The binder covered a largely helical surface of an AraC/XylS-type helix-turn-helix protein from unclassified Acidobacteriota, together with some adjoining loop residues. The binder was a nanobody of 112 residues, numbered here sequentially along the chain rather than by an antibody scheme. All structures and outcomes below are computed predictions, plausible but untested by experiment.

Target sequence: MELLAMDQRIEKITLMIEENLHRELSLAWLAQAVNLSPSRMRHMFKTEVGITPTQYMQRLRMQRAKELLESTFLQVKEVRCRVGVNDDSHFVQEFKRAYGQTPLRYRTCYLEFMSEHEEFESDSHFRI

Starting nanobody: EVQLVESGGGLVQAGGSLRLSCVASGIILNLFLLAWYRQPPGNERDWVATIDGGDTNYADSVKGRFTVSRDNAKNTLYLQMNSLEPEDTATYYCWDGLRKIWGQGTLVTVSS

Predicted structure:
Amino acid sequence: MELLAMDQRIEKITLMIEENLHRELSLAWLAQAVNLSPSRMRHMFKTEVGITPTQYMQRLRMQRAKELLESTFLQVKEVRCRVGVNDDSHFVQEFKRAYGQTPLRYRTCYLEFMSEHEEFESDSHFRI
Amino acid sequence: EVQLVESGGGLVQAGGSLRLSCVASGIILNLFLLAWYRQPPGNERDWVATIDGGDTNYADSVKGRFTVSRDNAKNTLYLQMNSLEPEDTATYYCWDGLRKIWGQGTLVTVSS
């Protein structure tokens, strides 16, 4: 089965957001990259995706934060910085809204679950 | 393997109802940015509905007739379609927007 692609300009915007999560992105910059006004781009994005570009960016930052909490040993504040969120309180609140737990508790529960259900062996992480 | 699998499509008379299901396997569905799209025969794909946390958004053409919902216990996204019209004939796809995963589609045919 062949998957359907969304509008190429909207797809480009999603990729630009994904590649630049760590920094401040302006709607004007995104719109210019696809030859649209900011207003037109926001409208097309919402029509194609169902939420605004700003909401999309926020959701993607939380998804990326979750992945980093699961796959790395980075401190929570380093995870926050890597996904481009500058405010600790805001980060914790949005992560709880998205995943039901604070970032720290999420990682703790995830690691406990993984240790109970999966053998985990990595020479690079645990050698002395 | 990570998959989204749609079901519940079929042939229905105009004015009828169908409920589509999208079941995720290999992952737990995100709490945010799940959507339904449709592709009418010979036409481009159209956005139908999005559920994003507790918020729902609908295309004008389906507002009041379609309802998107999620059952977290069953790891399933639903689309309830009421008052179906021949113009609703399409292949319907579910989409996890954060993981960029599409389902394979389920065909809905509305006869007049």

In the starting model, the nanobody's CDR1 lay against target R59, A98 and Y99, and CDR2 against target V49 to I51. CDR3 reached target E18 and the helix carrying R59 and Q63, while framework residues met the target's N-terminal loop and E48.

## Step 1: Positions 30, 52 and 55

The first substitutions were N to D at position 30 in CDR1, and D to E at position 52 and D to S at position 55 in CDR2. Binder D52 had packed against target I51 and R59 and formed a salt bridge with R59. N30 and D55 only grazed target Q63 and R97, respectively.

This variant was predicted to bind more weakly than the starting design. It had no reliable pose. Glutamate keeps the charge but adds a methylene, which may have misplaced the salt bridge, although no substitution was isolated.

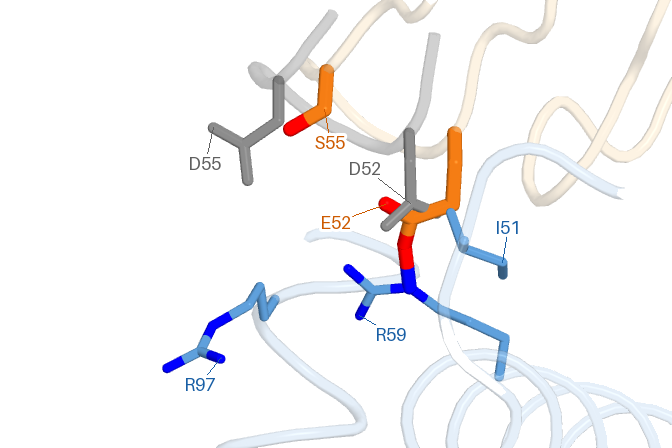
D to E at position 52 and D to S at position 55 are shown near target I51, R59 and R97, with old side chains gray, new ones orange and target residues blue. The close-ups each come from a single predicted structure, whose polar contacts are dashed; only those that persist from model to model count as bonds in the text.

## Step 2: Positions 30, 50 and 100

This step combined N to S at position 30, T to I at position 50 and K to L at position 100. Binder N30 had brushed target Q63, T50 in CDR2 had hydrogen-bonded to the backbone of target V49 and packed on G50, and K100 in CDR3 had paired with target E18.

The changes seemed to hurt predicted binding, and the starting design was kept. The variant could not be placed with confidence. Isoleucine lacks a hydroxyl and leucine a charge, so either lost polar contact could have mattered.

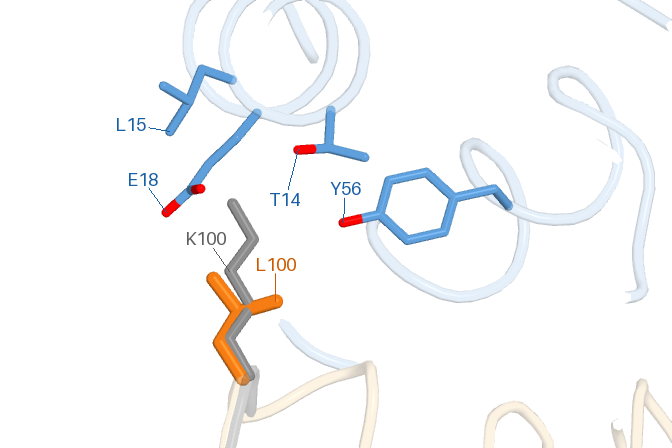
K to L at position 100 is laid onto the earlier pose beside target T14, L15, E18 and Y56.

## Step 3: Positions 34 and 99

Next came L to M at position 34 in CDR1 and R to K at position 99 in CDR3. Binder L34 had made no steady target contact, and R99 had sat near the like charge of target K66.

The variant appeared in the model to bind far more strongly than the starting design, and both substitutions were carried forward. M34 still made no steady contact, while K99 lightly touched target Q63 and E67. Binder N30, Y37 and L98 gained packing on target Y99, M6 and Y56, respectively, although L31 and W47 each lost a contact. Less repulsion or a subtle loop shift may have helped, but neither substitution could be credited alone.

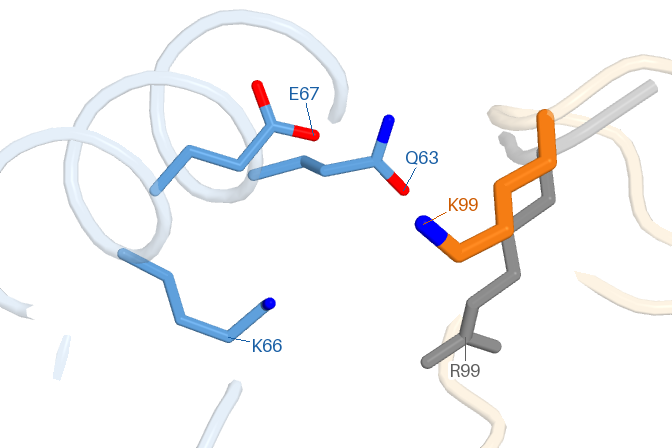
R to K at position 99 is shown with target Q63, K66 and E67.

## Step 4: Positions 30, 50 and 98

The substitutions were N to L at position 30, T to R at position 50 and L to M at position 98. Binder N30 now hydrogen-bonded to the backbone of target Y99, and T50 to that of V49. L98 in CDR3 packed against target Y56, R59, L60 and Q63.

The binder bearing these changes was predicted to engage the target far less tightly than the best design so far. No dependable pose emerged. A long arginine probably fitted poorly where threonine had lain against the target backbone, but the other changes may have contributed.

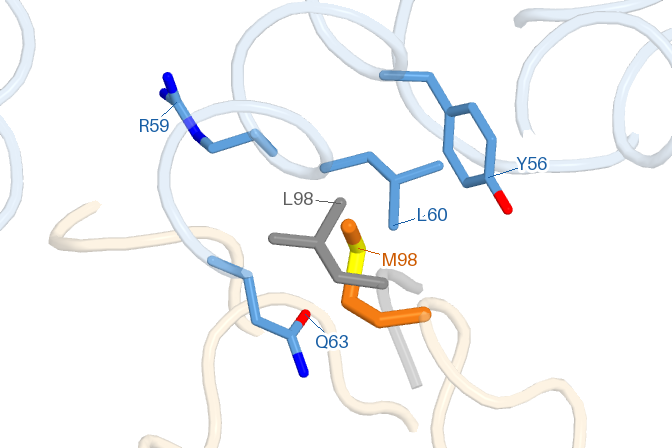
L to M at position 98 is shown among target Y56, R59, L60 and Q63.

## Step 5: Positions 30 and 98

Here N to S at position 30 accompanied L to E at position 98. The asparagine had rested on target Y99, and the leucine on the helix from target Y56 to Q63.

The predicted effect was strongly unfavorable, and the pose was uncertain. Placing a carboxylate against target Y56 and L60 would plausibly cost hydration and nonpolar packing, though the serine's share was unknown.

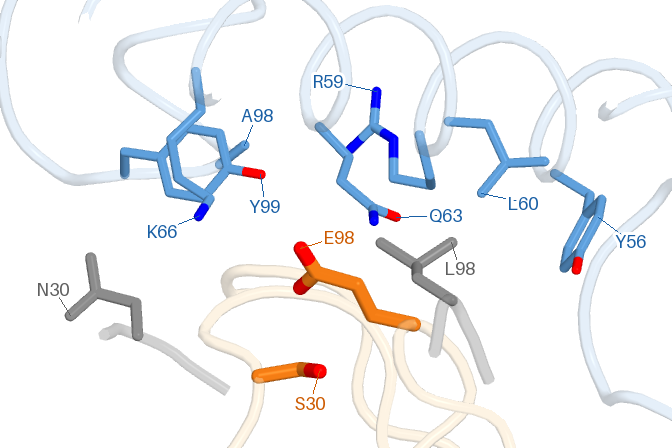
L to E at position 98 and N to S at position 30 are shown with target Y56, R59, L60, Q63, K66, A98 and Y99.

## Step 6: Position 98

A single substitution, L to Y at position 98, replaced the side chain packed on target Y56, R59, L60 and Q63.

Following this change, the nanobody was predicted to bind more weakly. The tyrosine packed on target L60, Q63 and E67 and hydrogen-bonded to R64 and E67, and binder R45 gained contacts with target A5 and M6. However, the packing on Y56 and R59 was gone. Leucine's compact fit was apparently worth more than the added hydrogen bonds.

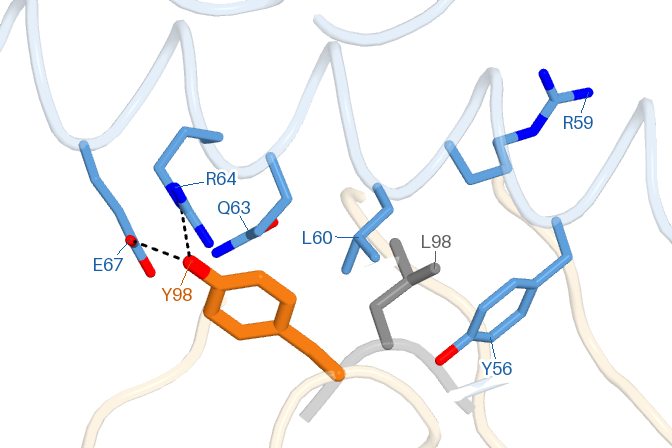
L to Y at position 98 is shown with target Y56, R59, L60, Q63, R64 and E67.

## Step 7: Positions 50, 52 and 98

This step introduced T to L at position 50, D to E at position 52 and L to P at position 98. The original residues had contacted target V49 and G50, I51 and R59, and the Y56 helix, respectively.

The variant was computed to bind far more weakly than the best design so far. Its placement was unresolved. Leucine removed a hydroxyl, glutamate lengthened an ion-pairing side chain and proline constrained CDR3, so several causes were possible.

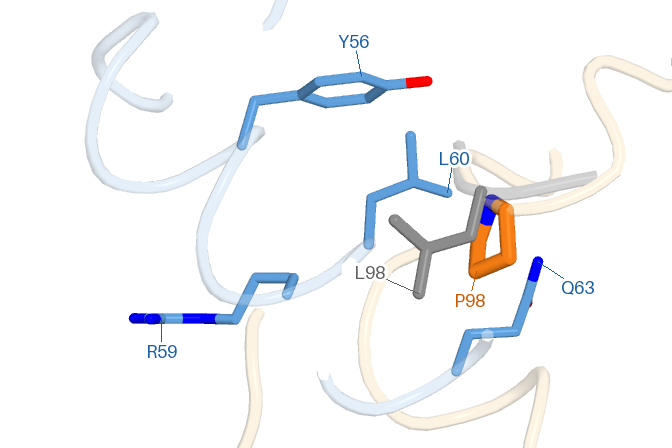
L to P at position 98 is laid onto the earlier pose near target Y56, R59, L60 and Q63.

## Step 8: Position 52

The substitution D to I at position 52 replaced the aspartate that packed on target I51 and formed a salt bridge with R59.

The change seemed to hurt predicted binding severely, leaving no trustworthy pose. Although isoleucine might suit target I51, it cannot pair with R59. This suggested that the site needed a short, charged partner.

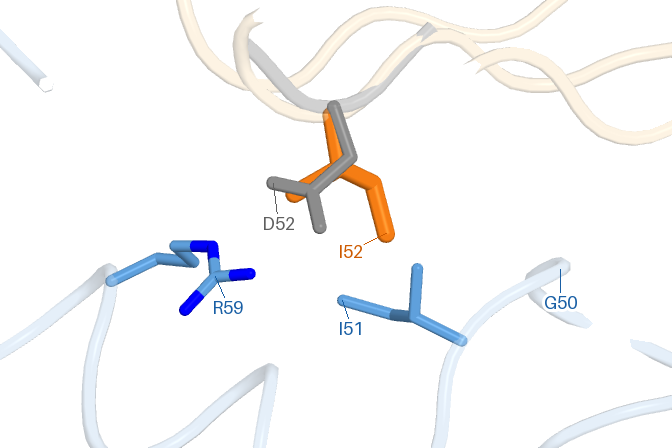
D to I at position 52 is laid onto the earlier pose beside target G50, I51 and R59.

## Step 9: Position 100

Next was K to Y at position 100. In the best design so far, this lysine formed salt bridges with target E11 and E18 and a hydrogen bond with T14.

The variant appeared to bind less strongly in the model. Y100 only packed on target T14. Binder R45 gained a hydrogen bond to the backbone of target A5, while Y37 lost its packing on target M6. A neutral ring probably could not replace a positive charge on this acidic patch.

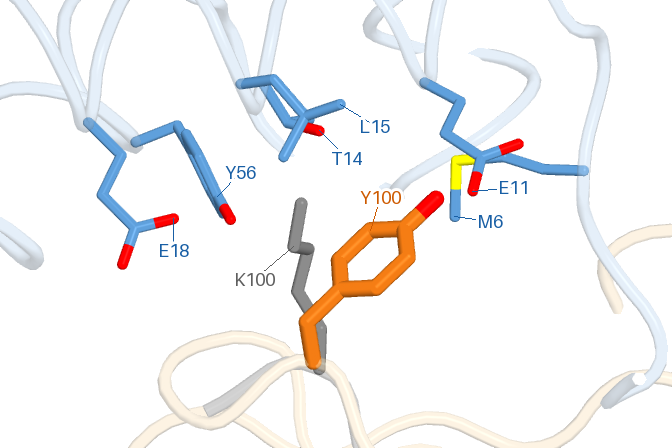
K to Y at position 100 is shown with target M6, E11, T14, L15, E18 and Y56.

## Step 10: Positions 57 and 98

N to R at position 57 in CDR2 was paired with L to F at position 98. Binder N57 had hydrogen-bonded to the backbone of target G50, and L98 had packed on the Y56 helix.

The binder bearing both was expected to engage the target much less tightly than the best design so far. The model gave no firm pose. Both replacements were bulkier, and either might have disturbed a close fit.

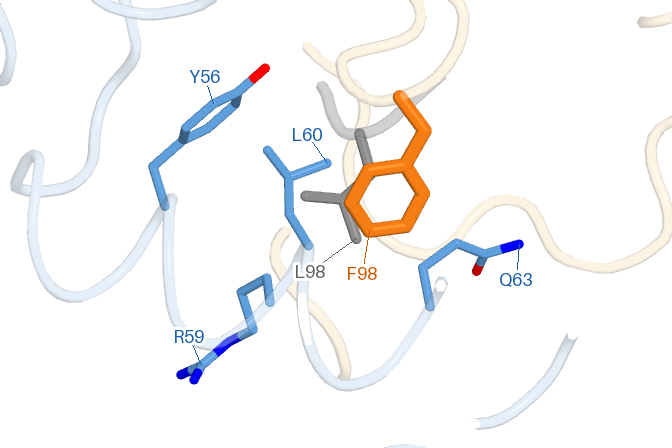
L to F at position 98 is shown among target Y56, R59, L60 and Q63.

## Step 11: Positions 29, 52 and 99

The substitutions were L to Q at position 29 in CDR1, D to W at position 52 and K to T at position 99. Binder L29 had grazed target K66, and K99 had grazed Q63 and E67, whereas D52 held the salt bridge with R59.

The computed effect was highly unfavorable, with no credible pose. Losing the aspartate was the likeliest cause, given step 8, though it was not isolated here.

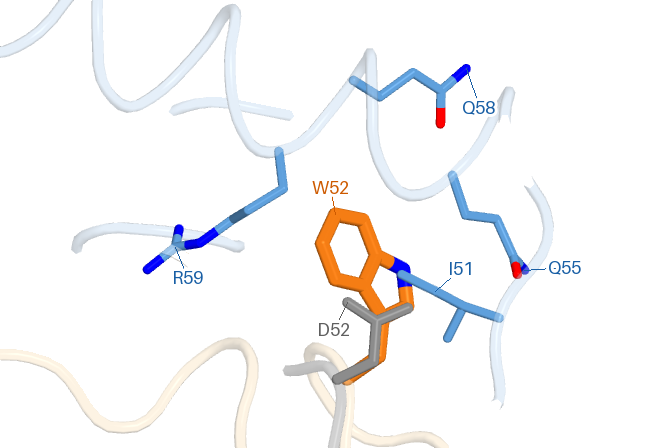
D to W at position 52 is shown with target I51, Q55, Q58 and R59.

## Step 12: Position 57

The substitution N to T at position 57 altered the residue that hydrogen-bonded to the backbone of target G50.

After this change, predicted binding was weaker. Threonine kept the hydrogen bond, but binder L98 lost its packing on target Y56. A small shift in pose was possible, but the local contacts did not explain the result.

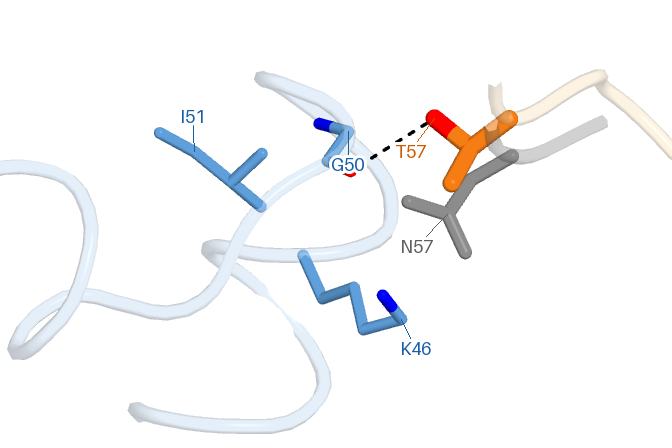
N to T at position 57 is shown near target K46, G50 and I51.

## Step 13: Position 97

This step made G to A at position 97 in CDR3, where the glycine's backbone had hydrogen-bonded to target Y56.

The variant was predicted to bind far more weakly than the best design so far, and it had no settled pose. The added methyl group may have crowded the interface or disfavored a backbone conformation open to glycine.

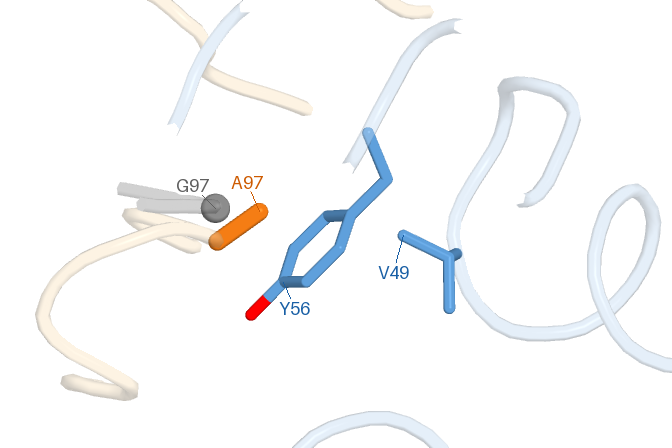
G to A at position 97 is shown with target V49 and Y56.

## Step 14: Positions 95 and 98

Two CDR3 substitutions came together, W to I at position 95 and L to N at position 98. The tryptophan had packed on target M6 and V49, and the leucine on Y56, R59, L60 and Q63.

The pair seemed to hurt modelled binding greatly, and no convincing pose was found. One replacement was smaller and the other polar, so both may have eroded nonpolar packing.

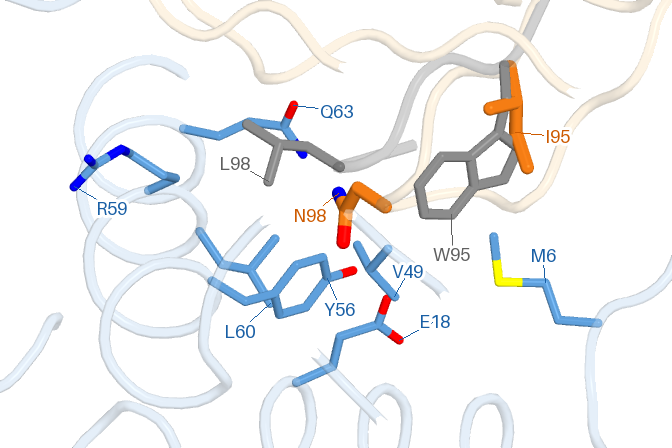
L to N at position 98 and W to I at position 95 are laid onto the earlier pose with target M6, E18, V49, Y56, R59, L60 and Q63.

## Step 15: Position 100

The substitution K to R at position 100 replaced the lysine that contacted target E11, T14 and E18.

The variant appeared in the model to bind more strongly than the best design so far, and it was carried forward. R100 kept the salt bridge with target E18 and packed on L15, giving up E11 and T14. Binder K99 gained a salt bridge with target E67, while W102 lost contact with target L4. Arginine probably suited the site by adding packing while retaining the charge.

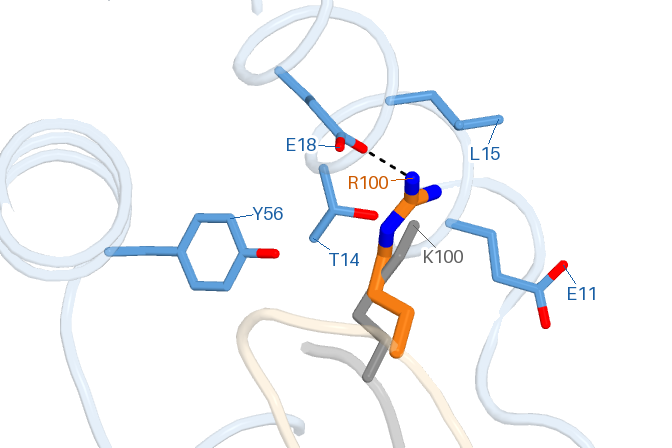
K to R at position 100 is shown with target E11, T14, L15, E18 and Y56.

## Step 16: Positions 33 and 98

L to Q at position 33 in CDR1 accompanied L to F at position 98. Binder L33 had packed on target I51 and Y56, and L98 also touched Y56.

The binder bearing these substitutions was predicted to engage the target far less tightly than the best design so far. Its pose was indeterminate. Added polarity, added bulk or both may have spoiled the packing around Y56.

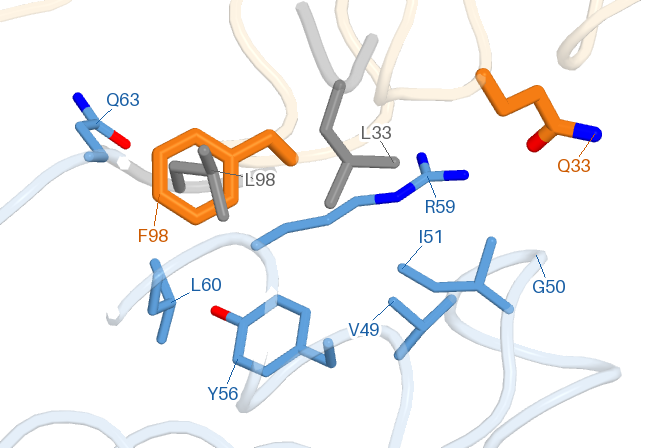
L to F at position 98 and L to Q at position 33 are shown with target V49, G50, I51, Y56, R59, L60 and Q63.

## Step 17: Position 57

Next came N to D at position 57, again at the hydrogen bond to the backbone of target G50.

The predicted effect was markedly unfavorable, without a reliable pose. Aspartate resembles asparagine in shape but, when ionized, cannot donate a side-chain hydrogen bond. Threonine can, which may explain why it had preserved the contact.

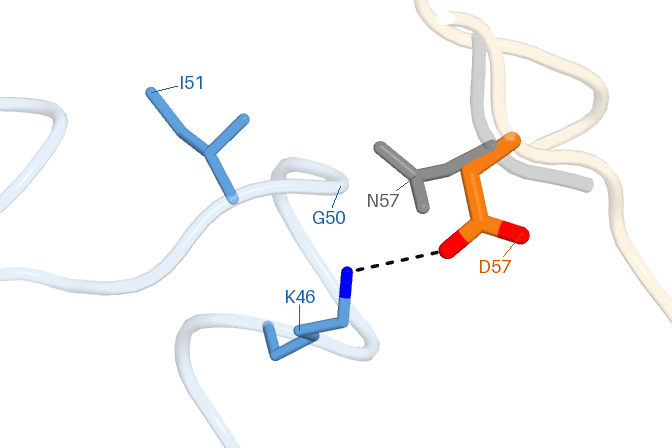
N to D at position 57 is shown near target K46, G50 and I51.

## Step 18: Positions 29, 32 and 99

This step combined L to S at position 29 and F to E at position 32, both in CDR1, with K to R at position 99. Binder L29 had no steady contact by now, F32 packed on target R59 and A98, and K99 paired with target E67.

Following these changes, the nanobody was predicted to bind more strongly, and all three were kept. E32 packed on target R59 and Y99, hydrogen-bonded to Q63 and Y99, and formed a salt bridge with K66. S29 only brushed target K66 and R99 only brushed Q63, while binder D52 lost packing on R59 but kept its salt bridge. Glutamate's fit to this basic patch was the most plausible explanation, although it was never tested alone.

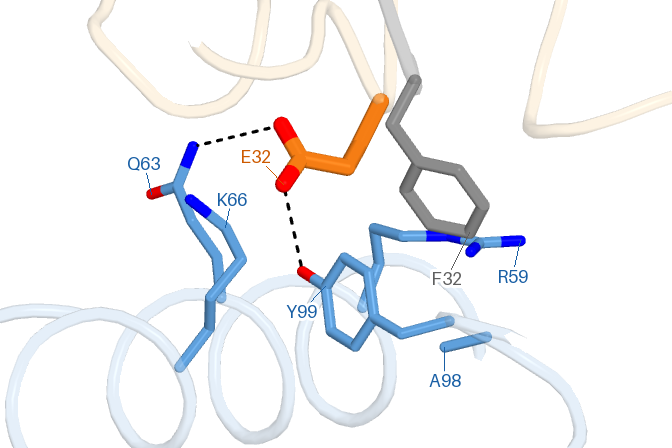
F to E at position 32 is shown with target R59, Q63, K66, A98 and Y99.

## The resulting design

The design from step 18 was the best overall, with a confidently modelled interface and far stronger predicted binding than the start. It carried S29, E32, M34 and R100, with position 99 back at arginine.

Final nanobody: EVQLVESGGGLVQAGGSLRLSCVASGIISNLELMAWYRQPPGNERDWVATIDGGDTNYADSVKGRFTVSRDNAKNTLYLQMNSLEPEDTATYYCWDGLRRIWGQGTLVTVSS

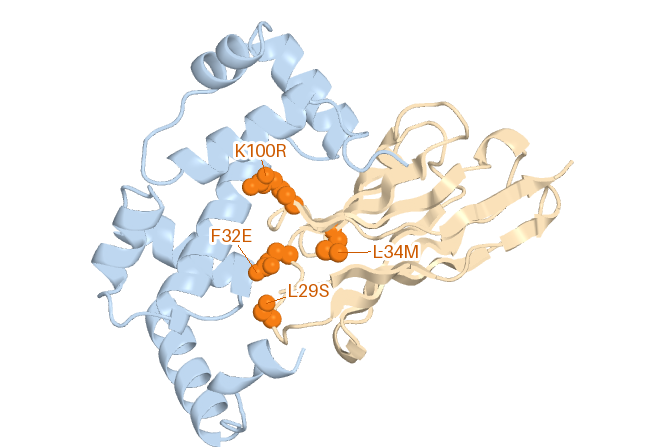
The whole final complex is shown with the target pale blue, the binder pale orange and side chains that differ from the start as orange spheres.

The predictions favored a nonpolar center, with binder L33 and L98 around target Y56, W95 on target M6 and V49, and glycine at position 97. Small, neutral hydrogen-bond donors, binder T50 and N57, met the target backbone at V49 and G50. Framework Y37, R45, W47 and W102 extended the interface. Complementary charges completed it: binder D52 for target R59, R100 for target E18 and E32 for target K66.

Single substitutions gave the firmest evidence, arguing against removing the charge at binder position 52 or 100, enlarging G97, or placing threonine or aspartate at 57 or tyrosine at 98. Support for L33, E32, T50 and W95 came only from contacts and combined changes. Overall, the predictions favored preserving the close central packing and matching the charges around it.